# Side-chain replacements in a minibinder against an integrating conjugative element protein

The target is an integrating conjugative element protein from Enterobacterales, or possibly one domain of it. Its binding site combined a broad, largely hydrophobic surface of helices and loops with the exposed edge of a beta strand.

Target sequence: MYRLLLYSFLILPVAASAGTTIYTDSHQRPMNPPAGVRVVLLDAPEQTQDTFFGVLPAEPAEASARVMERMQSPEWQSFQAGLAEHYRALAHAWSLGLKKYPAVVFDDSEVVYGTTDVVLAEQLRTGGGLP

Starting minibinder, 72 residues: MSENEKLYLELKLEDGSYLRLIIYKDGRVEIEPVEDYDPEKSLKERIESFKGDDVDDDSEEYKKPPKRVIEV

The predicted pose of the binder on its target:
């Protein structure tokens, strides 16, 4: 009778309520989301770009030169990888047909709109609405 | 040149204008001013450039709408 927990010790909670993701923006950050819950910020690509490039000058040739310098930096590849991760998460949200945010999504199939509170959202999802 | 083989970024300048940065898989880079910045259109185009690298269009048609929707 050893088939329970055959995966690693932290995979079971994620698999049992796996795919719990909060979709929001940086102005409505979740406070202390539970462990294993993914937070996707809709403005994360822009924030990542702003952090990497800094304030770019208004003169286009000067800005272009600054951009080319940053692309030669050792951090460029990790920036690209991080940016791709952000966009991949956004593409996933679009594929689910999410209509608004904030949203808590369970297993890519059940959505609670209007909150970033996963505990509340899970109570509503499971019918644990008994107060 | 395939649209699915490029990365697409729009970078804000200090005067509020934008540059478009296009990075091709072969390493070429194009940088040009953006004349009429539309944040929703820009975001959609950027997502599509990254989505083409990671996910086939046909595979996304298999995703199902939410089975259960609750609003608070």

All structures and outcomes here were computed rather than measured, with the effect of each replacement inferred from a prediction of the interface.

In the starting design, the binder's first two strands laid aliphatic side chains against target residues including Leu56, Val67 and Met71. Its helix covered the target helix bearing Tyr87 and Trp94, and its C-terminal segment paired with the target's Ser109 to Tyr113 strand. Each trial modified the current lead, meaning the best design so far, and was compared with it.

## Trial 1: Lys67Leu

For Lys67Leu, in the loop before the binder's last strand, the predicted outcome was essentially unchanged affinity. Leucine reached the target's Leu96, Leu98 and Val111, but the backbone hydrogen bond from position 67 to target Ser109 disappeared, and binder Arg68 lost target Arg125. These gains and losses may have cancelled out. Lysine was retained.

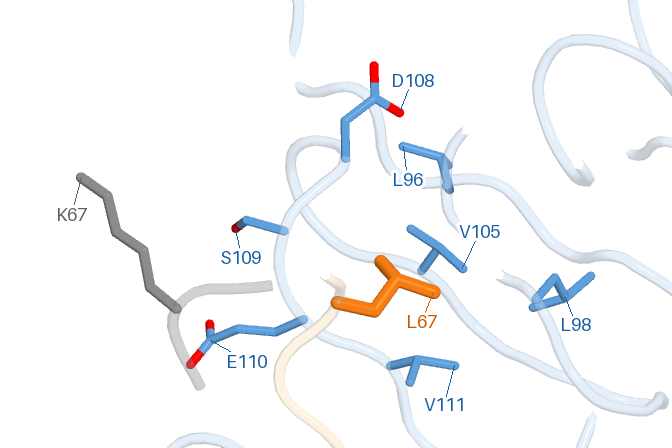
Lys67Leu near target Leu96, Leu98, Ser109 and Val111, with the old binder laid onto the new pose, the old side chain gray, the new one orange and target residues blue. Only one of the repeated predictions is pictured each time, with dashes for its possible hydrogen bonds; some don't hold up in repeat predictions, and the text doesn't count them.

## Trial 2: Arg46Ser

Arg46Ser, in the binder's helix, gave a far better predicted binder than the current lead. Arginine had both hydrogen-bonded to and rested against target Tyr87. Serine touched that residue without the bond, while binder Leu43 gained contact with it and binder Leu7 reached target Trp76 and Gln80. Removing a long, charged side chain plausibly let the surrounding hydrophobic surfaces fit together. This variant became the current lead.

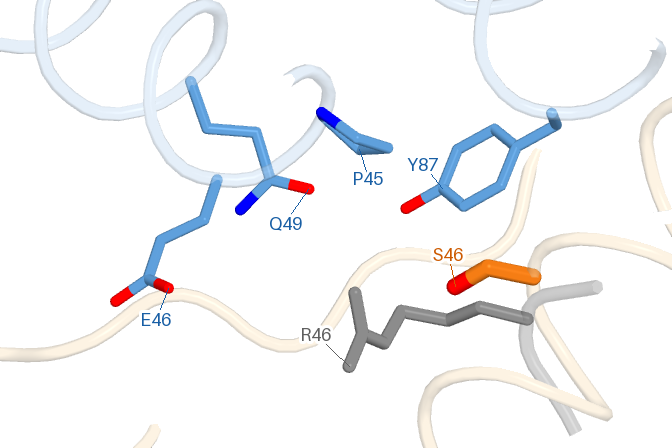
Arg46Ser with target Pro45, Glu46, Gln49 and Tyr87.

## Trial 3: Lys51Ile

The Lys51Ile variant, altered further along the binder's helix, was predicted to bind more weakly. Lysine had only grazed target Ala91, whereas isoleucine lay against both Ala91 and Trp94. Elsewhere, however, binder Leu7 and Leu21 changed partners, leaving target Trp76, Gln80 and Met71. The beta-branched side chain may have gained local packing at the expense of the wider fit, and it was not kept.

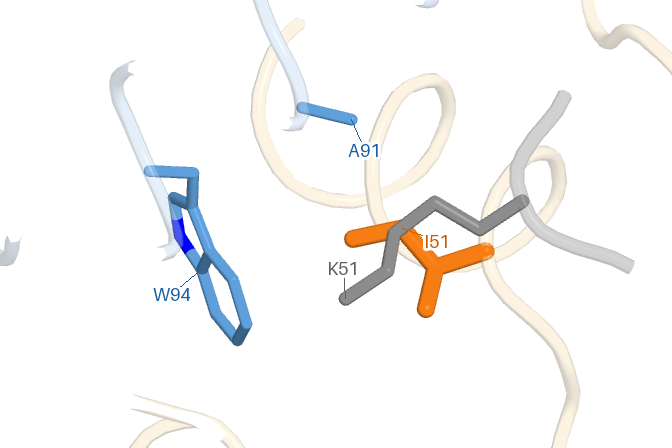
Lys51Ile beside target Ala91 and Trp94, with the old binder laid onto the new pose.

## Trial 4: Leu13Glu

With Leu13Glu in the binder's first strand, predicted binding worsened greatly. Leucine had nestled among target Leu56, Ala58 and Ala63, which glutamate hardly reached. This nonpolar patch probably offered a carboxylate nothing in return for shedding its water. Leucine stayed.

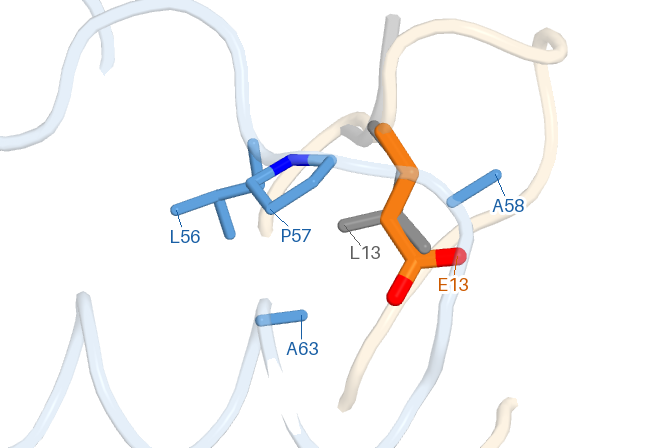
Leu13Glu with target Leu56, Pro57, Ala58 and Ala63.

## Trial 5: Asp57Leu

Asp57Leu, in the loop after the binder's helix, looked like an improvement in the prediction. Aspartate had made no consistent contact, but leucine settled against target Trp94, whose broad indole ring suits a hydrophobic partner. The rest of the loop also engaged: binder Asp58 hydrogen-bonded to that tryptophan, and binder Tyr62 to the backbone of target Ala91. Leucine seemed to anchor the loop, and it joined Ser46 in the current lead.

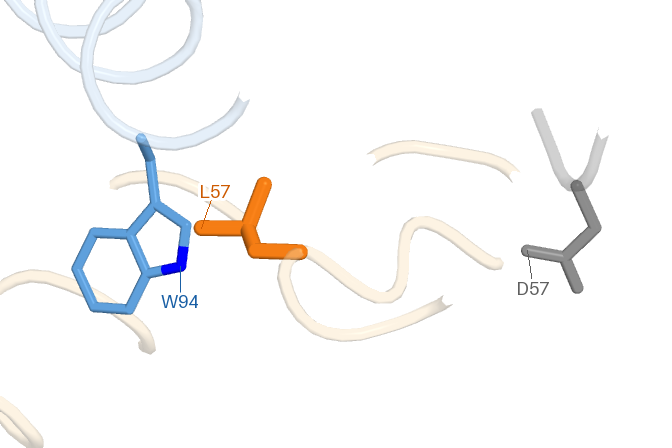
Asp57Leu beside target Trp94, with the old binder laid onto the new pose.

## Trial 6: Glu40Arg

Glu40Arg, early in the binder's helix, brought no appreciable change in predicted affinity. Both side chains leaned on target Trp94, suggesting that this contact did not depend on the sign of the charge. The replacement was set aside.

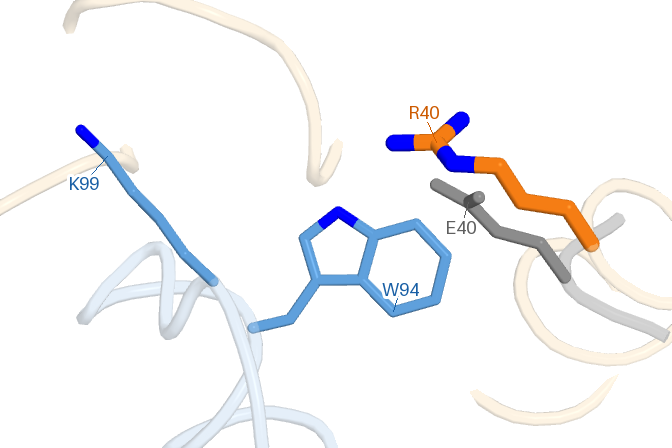
Glu40Arg with target Trp94 and Lys99.

## Trial 7: Val72Tyr

Val72Tyr, at the binder's C-terminus, was modelled as about as good a binder as the current lead. Tyrosine exchanged contact with target Gly114 for Leu120 and Leu124, while the backbone hydrogen bond to target Tyr113 persisted. Backbone pairing may have mattered more here than side-chain size. Valine remained.

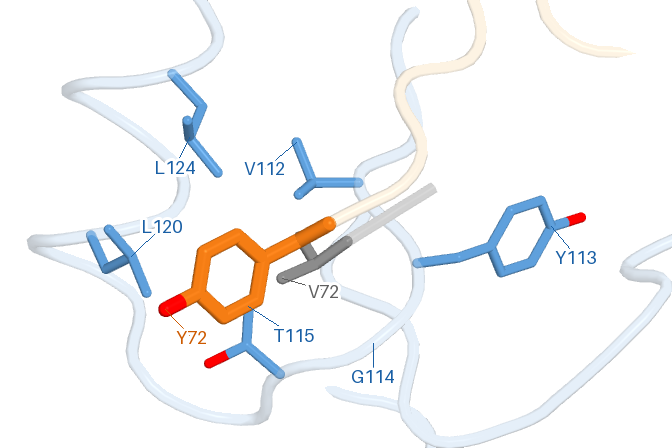
Val72Tyr with target Tyr113, Gly114, Leu120 and Leu124.

## Trial 8: Asp15Asn, Val69Met and Ile70Val

A variant combining Asp15Asn in a binder loop with Val69Met and Ile70Val in the last strand was predicted to bind about the same. Asparagine still touched target Ala58, and methionine still touched target Tyr113. The shorter Val70 lost packing against target Val112 and Leu124 but preserved the backbone bonds between the strands. Individual effects could not be separated, and none of the replacements was kept.

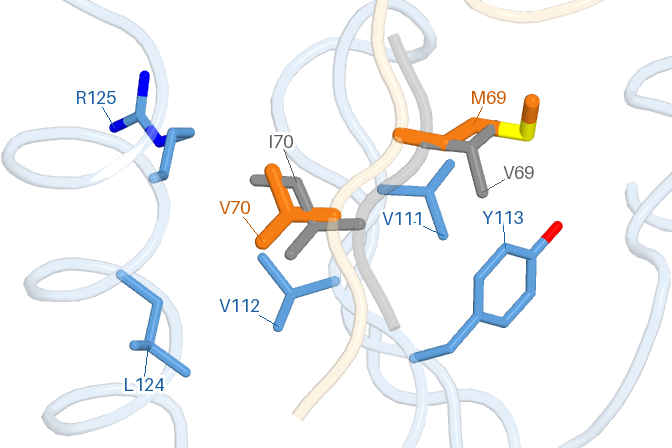
Ile70Val and Val69Met with target Val111, Val112, Tyr113 and Leu124.

## Trial 9: Glu40His

Predicted binding held steady with Glu40His in the binder's helix. Histidine met target Trp94 as glutamate and arginine had, so a ring offered no evident advantage. The current lead was unchanged.

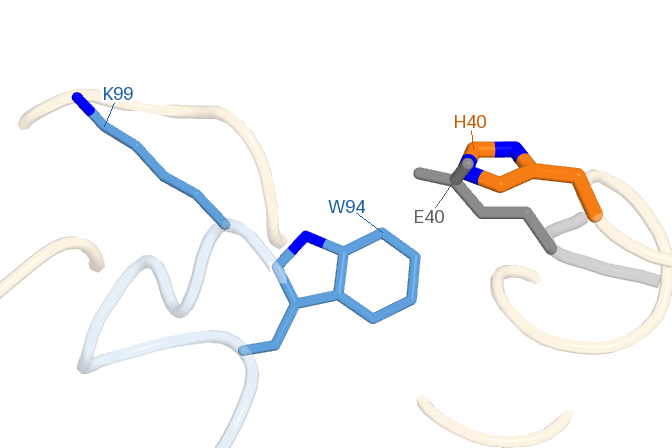
Glu40His with target Trp94 and Lys99.

## Trial 10: Asp15Pro

Asp15Pro, in the loop between the binder's first two strands, looked like a worse binder in the prediction. The contact with target Ala58 vanished, and nearby binder Leu11 lost target Val67. Proline restricts the backbone and lacks an amide hydrogen, so it may have distorted this turn. Aspartate was retained.

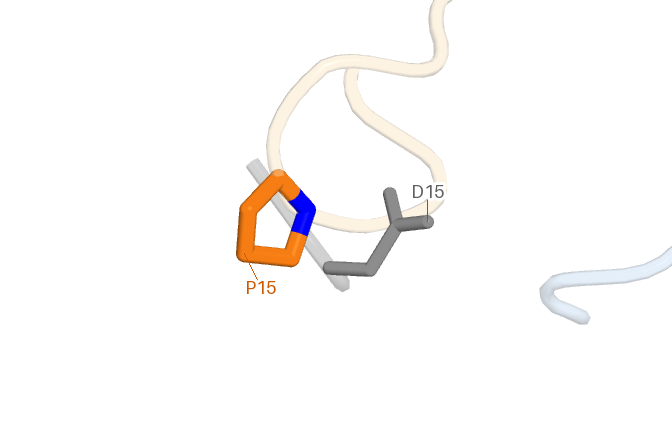
Asp15Pro, with the old binder laid onto the new pose and no target residue close enough to draw.

## Trial 11: Lys51Asn

For Lys51Asn in the binder's helix, the computed outcome was similar affinity. Asparagine replaced a glancing contact at target Ala91 with a hydrogen bond to the backbone of target Tyr87, but binder Leu9 and Leu43 lost touch with that tyrosine. The new bond may merely have offset the lost packing, and the replacement was not carried forward.

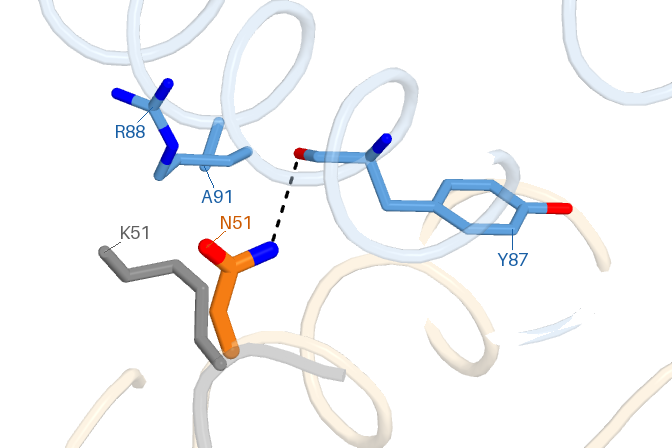
Lys51Asn with target Tyr87, Arg88 and Ala91.

## Trial 12: Glu14Ala

Glu14Ala, just after the binder's first strand, was predicted to match the current lead. Alanine gave up target Val55 and Ala58 but kept Pro57 and the backbone hydrogen bond with Leu56, an interaction that needs no long side chain. Glutamate stayed.

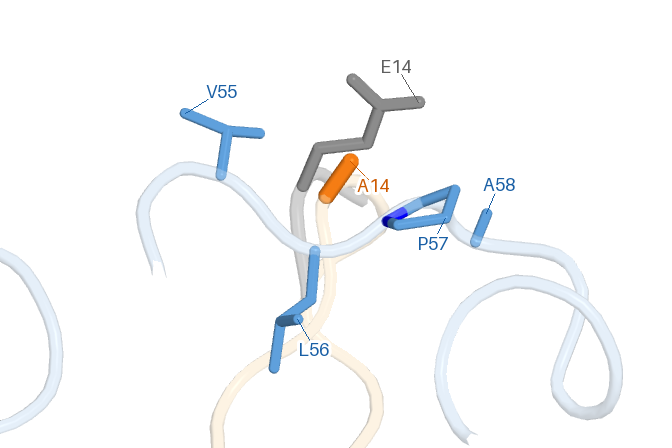
Glu14Ala with target Val55, Leu56, Pro57 and Ala58.

## Trial 13: Ile23Gln, Glu40His and Lys51Leu

With Ile23Gln in the second strand and Glu40His and Lys51Leu in the helix, the binder was predicted to bind more tightly. Glutamine kept target Met71 but lost Trp76, and histidine maintained the contact with target Trp94. Where lysine had skimmed target Ala91, leucine lay against Tyr87 and Arg88. Binder Phe50 also reached target Gln80, although the hydrogen bonds from binder Asp58 and Tyr62 were lost.

Better helix packing is one possible explanation, particularly as Glu40His alone had been neutral, but no single replacement could be credited. All three entered the current lead.

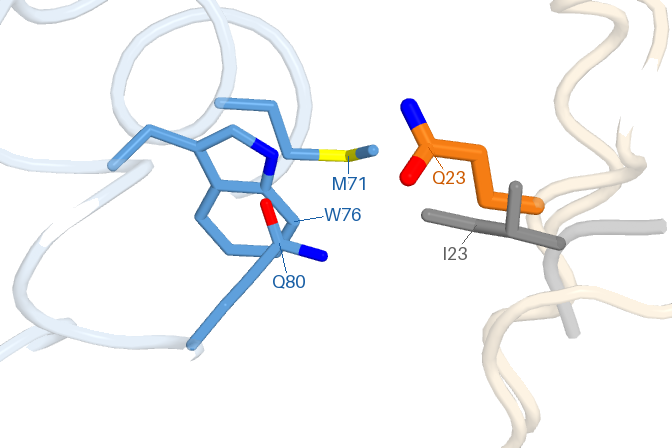
Ile23Gln with target Met71, Trp76 and Gln80.

## Trial 14: Glu14Val

Modelled binding stayed level with Glu14Val in the binder's loop. Valine reproduced glutamate's contacts with target Val55, Pro57 and Ala58, along with the backbone bond to Leu56. Like alanine, it pointed to a position that worked mainly through its backbone. It was not adopted.

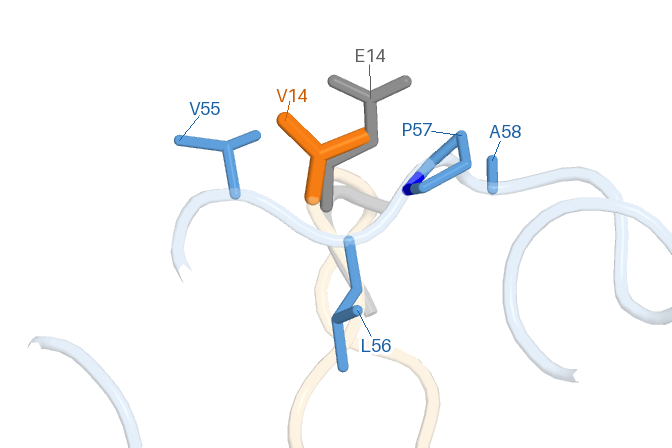
Glu14Val with target Val55, Leu56, Pro57 and Ala58.

## Trial 15: Phe50His

Phe50His, in the binder's helix, appeared weaker than the current lead in the prediction. Phenylalanine had spanned target Gln80, Leu83, Ala84 and Tyr87, while histidine reached only Leu83 and Tyr87. The smaller, more polar ring probably covered this largely nonpolar surface less well. Phenylalanine remained.

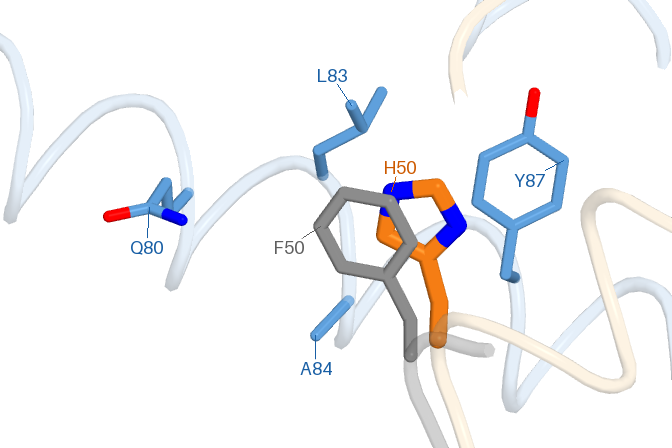
Phe50His with target Gln80, Leu83, Ala84 and Tyr87.

## Trial 16: Leu57Val

Leu57Val, in the loop after the binder's helix, led to a predicted loss of affinity. Valine preserved both the packing and the backbone hydrogen bond with target Trp94, so the local contacts did not explain the result. Contacts shifted elsewhere, with binder Leu7 and Phe50 leaving target Gln80, perhaps as the binder adjusted to a shorter anchor. Leucine was kept.

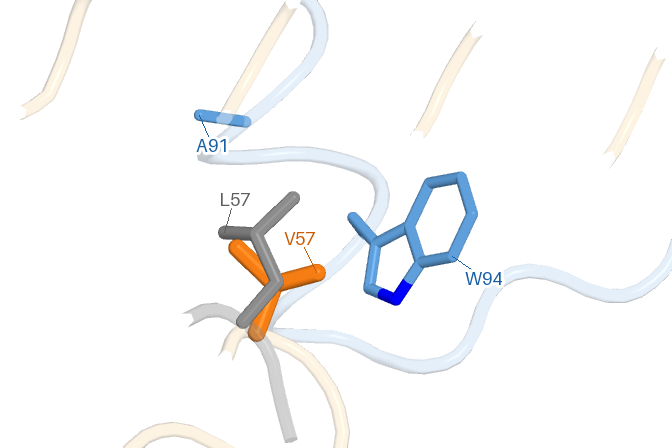
Leu57Val with target Ala91 and Trp94.

## Trial 17: His40Met

His40Met, in the binder's helix, was computed to be about as good as the current lead. Methionine took over the contact with target Trp94, and binder Leu43 picked up target Leu90 without evident benefit. Position 40 again appeared tolerant, and histidine stayed.

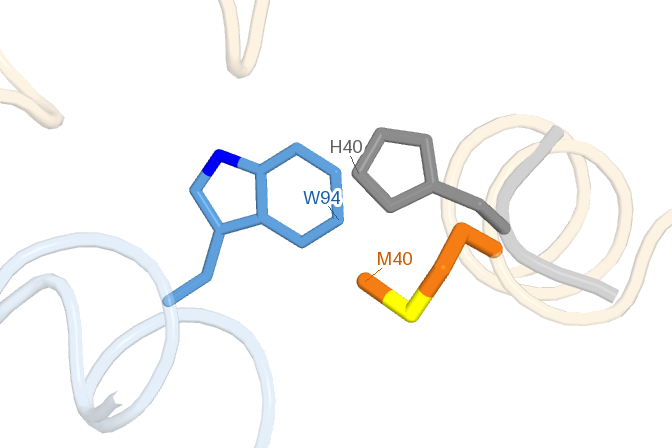
His40Met beside target Trp94.

## Trial 18: Asp15Thr, Val69Leu and Ile70Leu

The variant with Asp15Thr in the binder's loop and Val69Leu and Ile70Leu in its last strand was expected to bind much as the current lead did. Threonine kept target Ala58, Leu69 moved from target Tyr113 to Val111, and Leu70 preserved isoleucine's packing and backbone bonds. Binder Val72 gained target Thr115 and Leu120, while binder Leu13 lost target Ala58 and Ala63. Opposing effects may have been hidden in the combination, which was set aside.

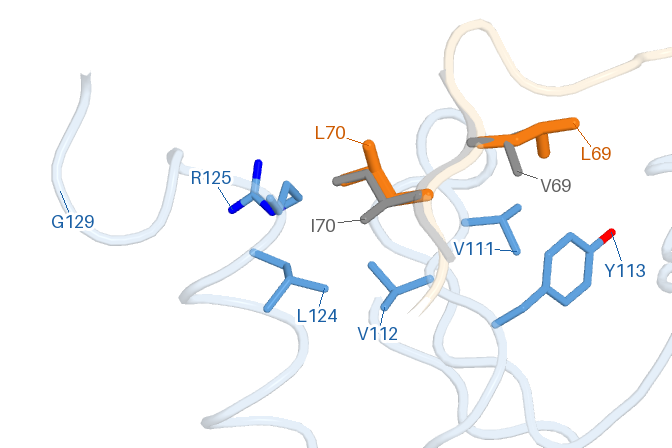
Ile70Leu and Val69Leu with target Val111, Val112, Tyr113 and Leu124.

## Trial 19: Leu57Asp

Leu57Asp restored the binder's starting loop residue, and predicted binding worsened. Aspartate lost leucine's hold on target Trp94, binder His40 also left that ring, and binder Ile47 left target Leu90 and Ala91. The reversal supported the idea that Leu57 steadied this whole region, and leucine was retained.

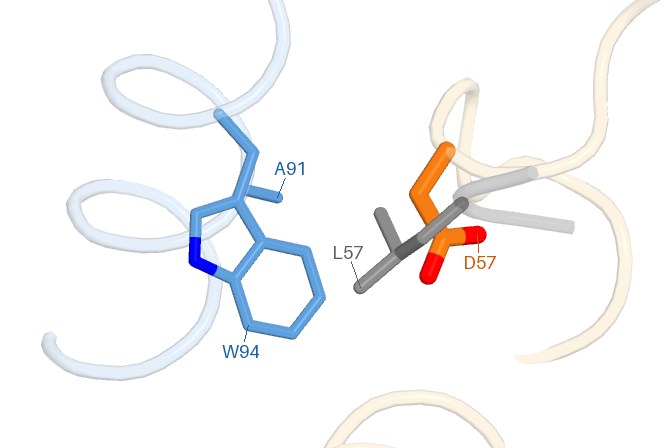
Leu57Asp with target Ala91 and Trp94.

## The final design

The best design overall came from trial 13 and carried Ile23Gln, Glu40His, Arg46Ser, Lys51Leu and Asp57Leu. It was predicted to bind far better than the start, and its interface was modelled with confidence.

Final sequence: MSENEKLYLELKLEDGSYLRLIQYKDGRVEIEPVEDYDPHKSLKESIESFLGDDVDLDSEEYKKPPKRVIEV

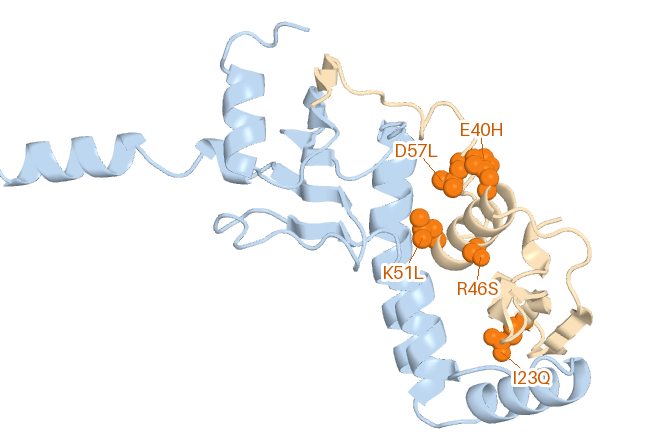
The whole final complex, with the target pale blue, the binder pale orange and side chains that differ from the start as orange spheres.

## What this target wants from a binder

The predictions favored hydrophobic side chains at key binder positions: leucine at 13 against target Leu56, Ala58 and Ala63, phenylalanine at 50 across target Leu83, Ala84 and Tyr87, and leucine at 57 on target Trp94. Beside target Tyr87, a small serine at binder position 46 was strongly preferred to arginine. Binder Gln23, His40 and Leu51 were favored as a group.

Backbone hydrogen bonds held binder position 14 to target Leu56, and the binder's C-terminal segment to target Ser109, Val111 and Tyr113. The side chains tried at binder positions 14, 40 and 72 made little difference, as did the hydrophobic exchanges at 69 and 70, although those were tested only in combinations.

The binder residues that the predictions disfavored were glutamate at 13 above all, along with proline at 15, histidine at 50, isoleucine at 51, and valine or aspartate at 57. Overall, they favored well-fitted nonpolar packing with the backbone pairing intact, and an added contact or hydrogen bond was not in itself enough.